# Fitting a nanobody to ribosomal protein bS16

This site on the small ribosomal subunit protein bS16, from Planctomycetota, poses a mixed chemical problem. Aromatic and aliphatic side chains lie close to charges of both signs, so a binder must cover nonpolar surface while leaving polar groups with either water or a partner. The binder here is a nanobody of 120 residues. All structures and binding effects described below are computed, not measured.

Target sequence: MVRIRLQRQGRRNAPFYRLNAIDQRTRRDGRVIEALGWFNPLEKDAEKQLSLNGERIQYWLSVGAQPTETVRDMLGRAELLPAKMKEQWEADRKHARDVVEQKKAAAEAEAAAAAAGEGEKAQG

Starting nanobody: DVQLVESGGGLVQPGGSLRLSCAASGDILFINSMGWYRQAPGKQRELVATIRNDGSTEYADSVKGRFTISRDNAKNTVYLQMNSLRPEDTAVYYCNARLRFGGLFDDEYWGQGTLVTVSS

In silico complex, binder last:
């Protein structure tokens, strides 16, 4: 089973990430089958921050490789997900945003109820 | 997408201190910077402090020397230590994260806000 995963490299406070197709049959870090790109989050020049081999990424996705959640987000934003995976990714993002909005609305309602209770106590 | 959860706001006397926290979850790998903004009633939201992923910081002039921003990378949490608080620091404080990914996107995300009231 093949996964597509970011693997952290670089120093403790200077991370660098490689995007790899990994043979998941190996135990800890997996065996790298193919390097698919890299990401340097500290690079200030956007054109030098990221390299993705889109053709090879799309090949591995087409044969059933499973991206990690973070990689799926990367690839969706880079327009590299196949149609069915993109649809699910977009649905999951919408659901996650809806959940956040529901929690925010609940927190605002709770705060408003607490404020109303405090106003009543201020008369006592 | 990134979710930001603030905490640590409250009521404090002038000269007092508070520490705000903002925990980030989700697409945290893409976070280029995090920071704090504040909005007092009837005013526009203004920058308070930011910290970039390389550790560099920026502060509004009105808070320099009194506020300190810091980051715990292991917890994906930023902190705002607010000392020598004044009534004019009263505002809702919002956590902000700016996500950047190689020119493909540059998005901002905001927390729900936490109220800081400085009054005697």
């Amino acid at each position: 089973m093949v996964r597509i995963r970011l693997q952290r490299q670089g120093r403790r406070n200077a991370p660098f990430y490689r995007l790899n197709a990994i043979d998941q049959r190996t135990r800890r870090d997996g065996r790298v089958i193919e390097a698919l790109g890299w990401f340097n989050p500290l690079e200030k020049d956007a054109e030098k921050q990221l390299s993705l081999n889109g053709e090879r990424i799309q090949y591995w996705l087409s044969v059933g490789a499973q991206p990690t959640e973070t990689v799926r987000d990367m690839l969706g934003r880079a327009e590299l997900l196949p149609a069915k995976m993109k649809e699910q990714w977009e649905a999951d993002r919408k659901h996650a945003r809806d959940v956040v909005e529901q929690k925010k609305a609940a927190a605002e309602a709770e705060a408003a109820a607490a404020a109303a209770g405090e106003g009543e106590k201020a008369q006592g | 997408d990134v979710q930001l959860v603030e905490s640590g706001g409250g009521l404090v006397q002038p000269g007092g201190s508070l520490r705000l926290s903002c925990a980030a979850s989700g697409d945290i790998l893409f976070i280029n910077s995090m920071g704090w903004y504040r909005q007092a009633p009837g005013k526009q939201r203004e920058l308070v402090a930011t910290i970039r992923n390389d550790g560099s910081t920026e502060y509004a002039d009105s808070v320099k020397g009194r506020f300190t921003i810091s980051r715990d990378n292991a917890k994906n949490t930023v902190y705002l230590q607010m000392n020598s608080l004044r009534p004019e620091d009263t505002a809702v404080y919002y956590c902000n994260a700016r996500l950047r990914f190689g020119g493909l996107f540059d998005d901002e995300y905001w927390g729900q806000g936490t109220l800081v009231t400085v009054s005697s």

Numbering runs sequentially along each chain and follows no antibody scheme. Each trial is built on, and compared with, the best design so far, called the reference.

## Along the target helix at D73 and R77

Trial 1 makes the mutation F105Y in CDR3, where the phenylalanine rests against target R77. The predicted outcome for binding is essentially no change, so the starting design remains the reference. The tyrosine keeps the packing and adds a hydrogen bond to R77, but binder D107 loses its salt bridge to that arginine. Gains and losses may cancel.

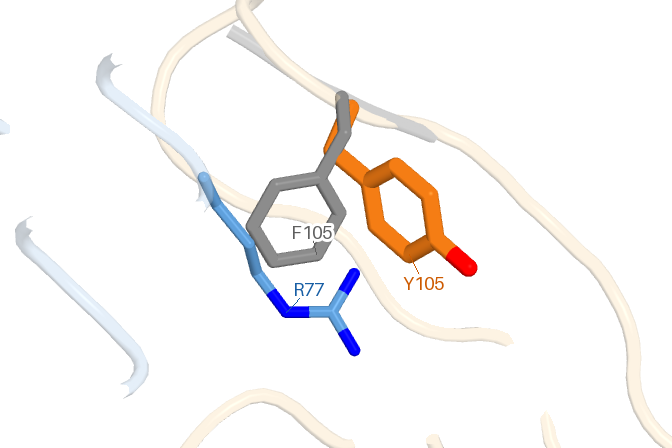
F105Y beside target R77, with the old side chain in gray, the new one in orange and the target in blue. Only one of the repeated predictions is pictured each time, with dashes for its possible hydrogen bonds; the text follows the consensus of the predictions, so the two can differ.

Trial 2 introduces G102L at a CDR3 glycine whose backbone hydrogen-bonds to target Q49. The predicted consequence is weakened binding, and G102 stays. The variant has no reliable modelled placement, so its contacts cannot be read. The loop may need glycine's small size or backbone freedom.

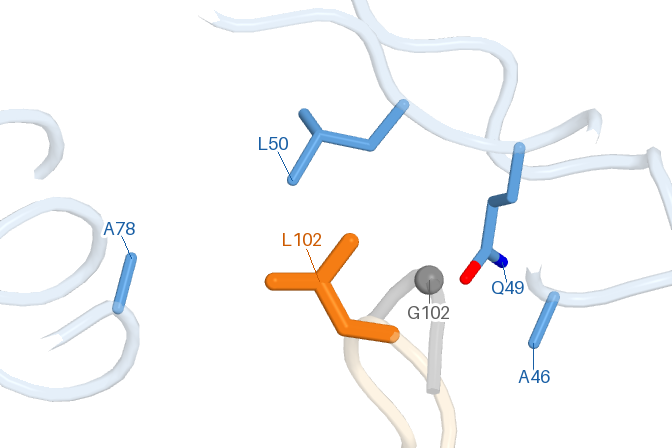
G102L with target A46, Q49, L50 and A78.

Trial 3 combines D27K/F105Y. In CDR1, D27 lies against target D73, acid beside acid, while F105 contacts target R77. With both mutations on the binder, predicted binding is up, and the variant becomes the reference. K27 still touches D73, and Y105 hydrogen-bonds to D73 and the backbone of target M74. Since F105Y alone is neutral, D27K appears to make the difference, perhaps by relieving repulsion or helping the tyrosine settle.

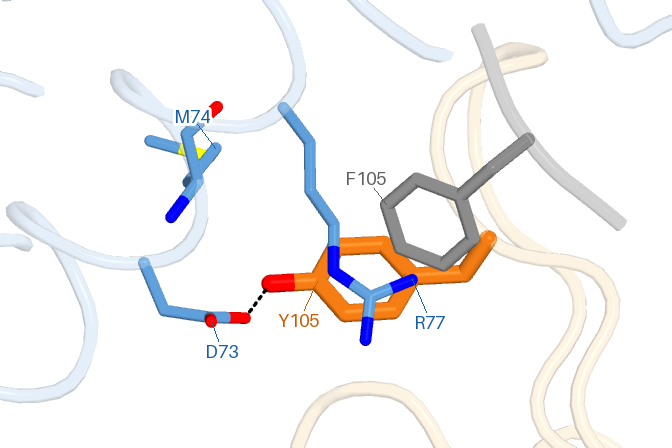
F105Y with target D73, M74 and R77.

Trial 4 places L104D in CDR3, where the leucine lies against target L50, R77 and A78. This mutation is expected to weaken the complex greatly and is dropped. No dependable bound arrangement emerges. A likely cause is the cost of stripping water from a carboxylate beside the nonpolar L50 and A78.

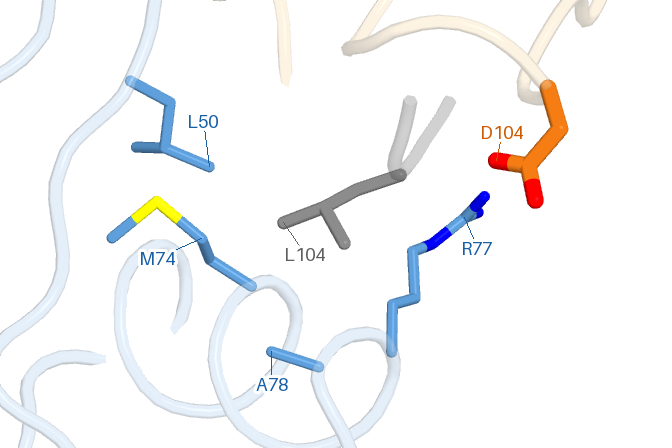
L104D, overlaid on the earlier design's pose, with target L50, M74, R77 and A78.

Trial 5 makes K27D/F101L. K27 touches target D73, and F101 in CDR3 sits among target F39, L50 and M74. Once the pair is introduced, the nanobody becomes a tighter predicted binder and the new reference. L101 keeps those partners and also reaches target R77. D27 again lies near D73, now with a salt bridge to R77. This design differs from the neutral trial 1 variant only by F101L, which points to the leucine, possibly because it fits better than a flat ring.

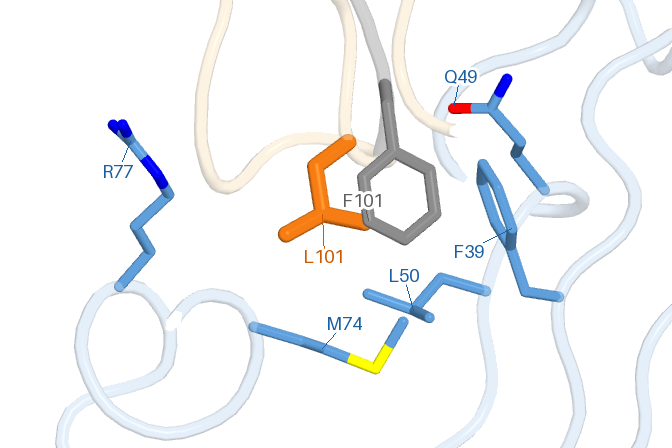
F101L with target F39, Q49, L50, M74 and R77.

## CDR1 and the surface around target F39

Trial 6 changes CDR1 with D27Y/L29I. D27 contacts target D73 and R77, and L29 leans on target Y17. The binder bearing both is predicted to engage the target less tightly than the reference does, and is set aside. Y27 lies against target E69, T70 and D73, while I29 touches Y17, F39 and T70. The wider contact may not repay the lost salt bridge to R77, though either mutation could be responsible.

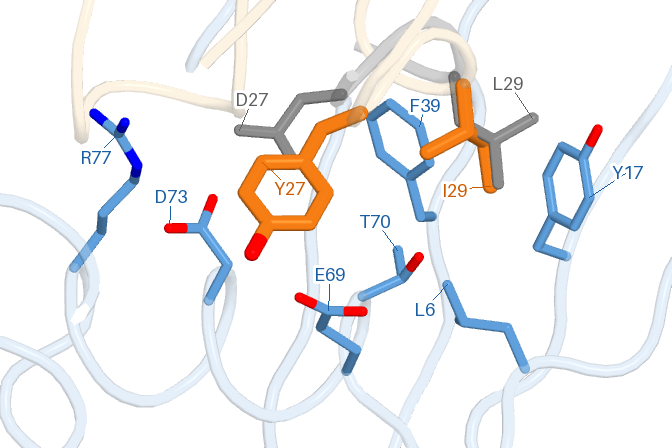
D27Y/L29I with target Y17, F39, E69, T70, D73 and R77.

Trial 7 applies F30L/L101F. F30 in CDR1 covers target F39, T70 and M74, and L101 meets target F39, L50, M74 and R77. The predicted outcome is a steep decline, so neither is kept. L30 touches F39 and R77 but leaves T70 and M74, and F101 no longer reaches R77. Undoing F101L probably costs something, and a smaller residue 30 may add to the loss.

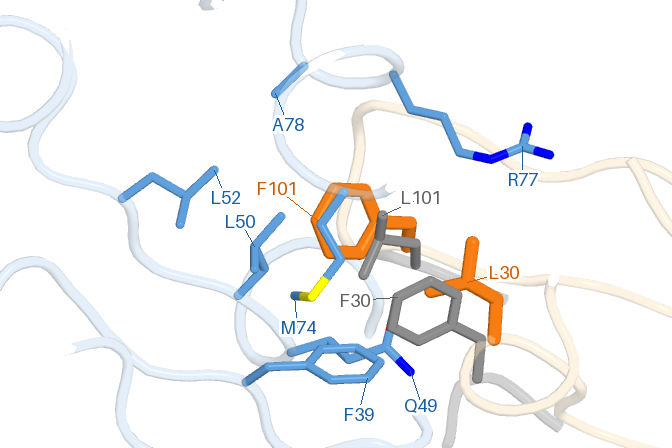
F30L/L101F with target F39, L50, M74 and R77 among the surrounding residues.

Trial 8 tests F30L/R100Y. F30 has the same partners as before, and R100 in CDR3 hydrogen-bonds to the backbone of target K44. The computed consequence is much weaker binding, and the reference stands. This time L30 retains the phenylalanine's partners, but Y100 only grazes target Q49, and binder N53 loses its hold on target P41 and L42. A looser grip on that target loop is a plausible cause, although the two mutations are not separated.

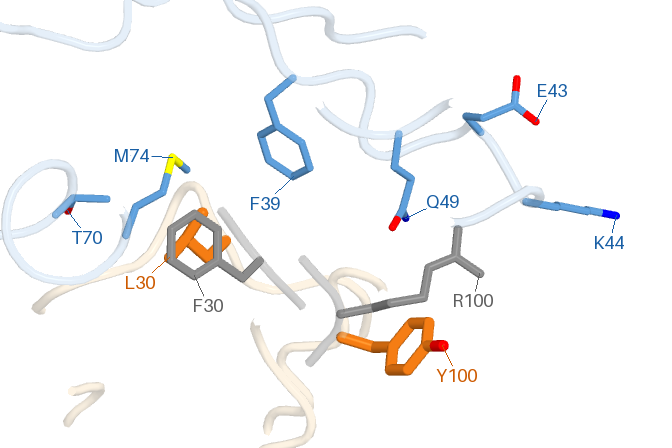
F30L/R100Y with target F39, E43, K44, Q49, T70 and M74.

## CDR3 between target K44 and A78

Trial 9 introduces I28V/R100L. I28 in CDR1 has no lasting target contact, whereas R100 bonds to the target K44 backbone. With these on the binder, predicted binding is far down against the reference, and both are discarded. V28 likewise finds no stable partner, and L100 merely brushes target Q49. A leucine side chain cannot donate a hydrogen bond, which may explain the drop, but an effect of V28 on loop shape is not excluded.

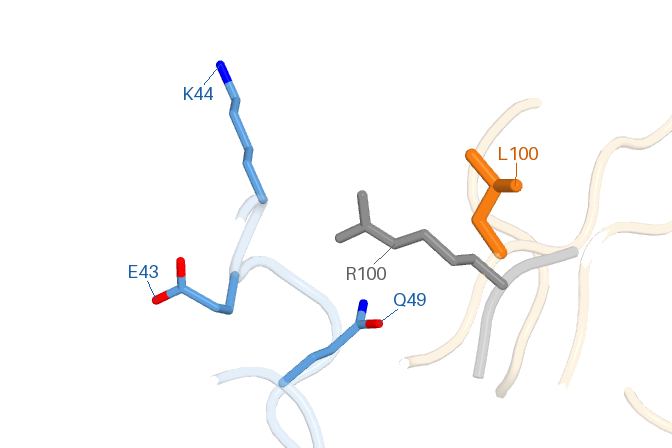
R100L with target E43, K44 and Q49.

Trial 10 pairs R100Q/Y105H, replacing the arginine at the target K44 backbone and the tyrosine resting on target R77. The pair is expected to weaken the complex and is not adopted. H105 still lies against R77, while Q100 bonds through its backbone to target Q49. The missing link to K44 is common to the tyrosine, leucine and glutamine variants, suggesting that arginine's reach or charge matters.

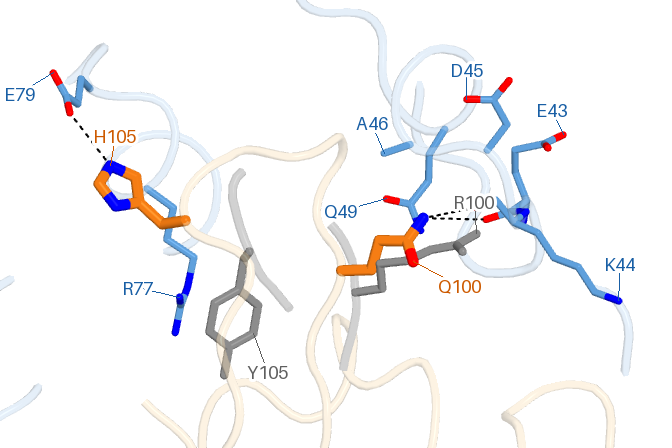
R100Q/Y105H with target E43, K44, Q49, R77 and nearby residues.

Trial 11 makes L104I, where the leucine contacts target L50 and A78. Once it is introduced, the nanobody is predicted to bind more tightly, and it becomes the reference. I104 has the same partners, and binder Y105 gains a hydrogen bond to target R77. Branching nearer the backbone may adjust the loop while preserving the nonpolar contact that aspartate cannot offer.

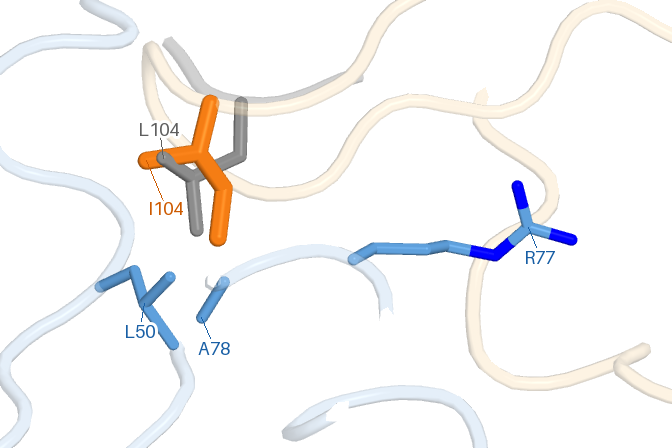
L104I with target L50, R77 and A78.

## The target's P41–Q49 stretch and Y17

Trial 12 puts N53Y in CDR2. The asparagine hydrogen-bonds to the backbone of target P41 and touches L42. The binder bearing N53Y is modelled as engaging the target far less tightly than the reference, so N53 stays. Y53 lies against target P15, P41 and L42 but lacks the hydrogen bond. The added surface apparently cannot replace a short, well-placed amide.

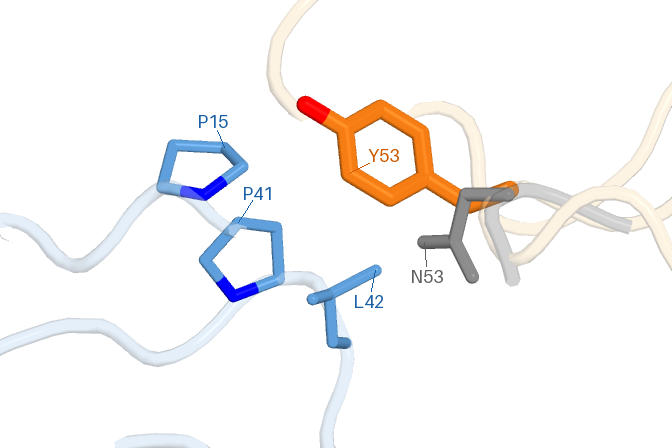
N53Y with target P15, P41 and L42.

Trial 13 makes G102L in the current reference, where the glycine backbone still bonds to target Q49. The predicted outcome is a large decline, and the mutation is rejected. L102 contacts target A46, E47 and L50, but the Q49 bond disappears, as do salt bridges from binder D1 to target R77 and R93. The bulk seems to shift the binder, consistent with trial 2.

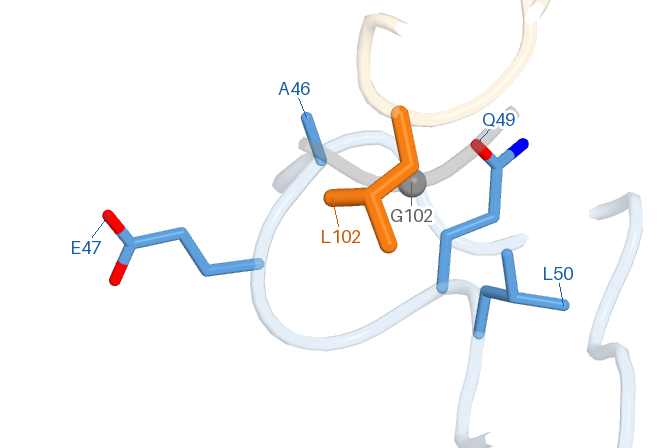
G102L with target A46, E47, Q49 and L50.

Trial 14 combines N53D/R100P. N53 holds target P41 and L42, while R100 in this reference only skims target F39, K44 and Q49. The expected consequence is greatly weakened binding, and neither is retained. The modelled placement is too uncertain to assign contacts. Aspartate lacks the amide's hydrogen bond donor and proline restricts the backbone, so either could be disruptive.

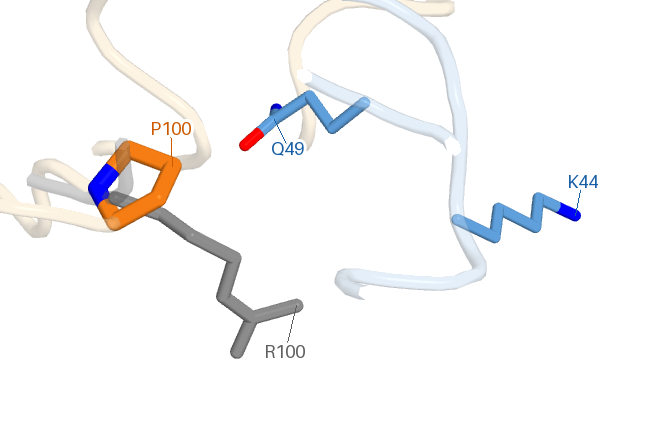
R100P, overlaid on the earlier design's pose, with target K44 and Q49.

Trial 15 introduces S56D/G103S. S56 in CDR2 has no persistent target partner, and G103 in CDR3 lightly touches target A46. With this pair on the binder, computed binding is up, and both enter the reference. D56 forms a salt bridge with target K44, while S103 only brushes A46 and E47. Binder R52 now bonds to the target L42 backbone and lies against K44 despite their like charges. The new acid may ease that approach, though S103 could also contribute.

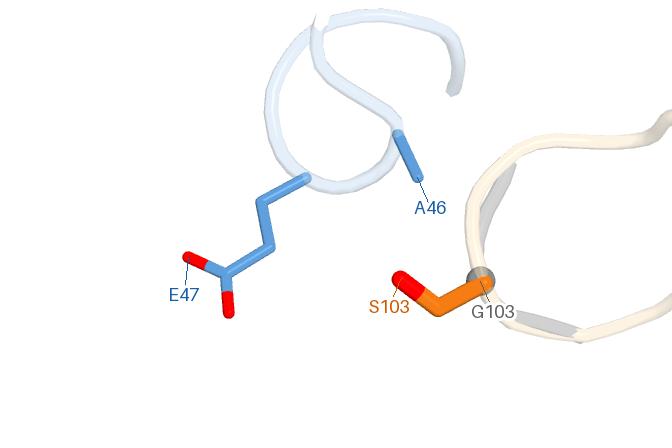
G103S with target A46 and E47.

Trial 16 makes L29R in CDR1, where the leucine rests on target Y17. The mutation is expected to weaken the complex sharply, and L29 stays. R29 still touches Y17, but binder D27 loses its packing against target D73, and binder L101 against R77. A long, charged side chain probably suits this spot poorly and disturbs nearby contacts.

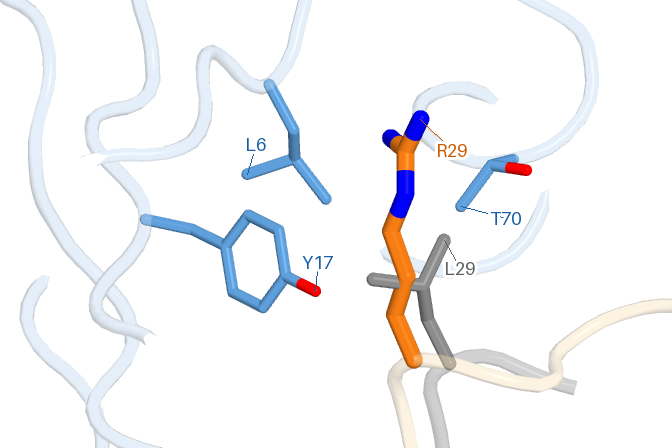
L29R with target L6, Y17 and T70.

## The interface as a whole

The best design is the trial 15 variant, carrying S56D/F101L/G103S/L104I/F105Y. It is predicted to bind far better than the starting nanobody, and its interface is modelled with confidence.

Final sequence: DVQLVESGGGLVQPGGSLRLSCAASGDILFINSMGWYRQAPGKQRELVATIRNDGDTEYADSVKGRFTISRDNAKNTVYLQMNSLRPEDTAVYYCNARLRLGSIYDDEYWGQGTLVTVSS

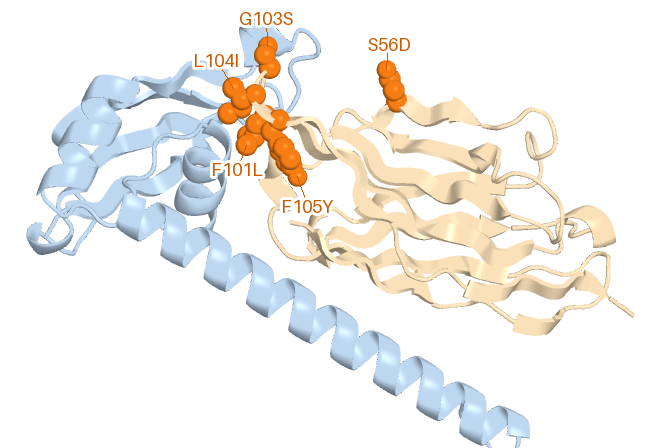
The final complex, with the target in pale blue, the binder in pale orange and the side chains that differ from the start as orange spheres.

The predictions favor a nonpolar center with carefully matched shapes. Binder L101 and F30 cover target F39 and M74, I104 meets target L50 and A78, and L29 rests on target Y17. Leucine appears preferable to phenylalanine at 101, and isoleucine to leucine at 104. The case for a ring at 30 rests only on paired mutations.

Around that center, they favor specific polar contacts: an amide at 53 for the target P41 backbone, glycine at 102 beside target Q49, and probably arginine at 100 for the target E43 and K44 backbone. Binder acids meet the target's basic residues, with D56 at K44, D27 at R77, and framework D1 at R77, R93 and R97. Position 27 also accepts lysine, and 105 takes either phenylalanine or tyrosine.

The predictions argue against arginine at 29, aspartate at 104, and bulky replacements at 53 or 102. On this surface, touching more target residues is not expected to make up for losing a well-placed backbone hydrogen bond.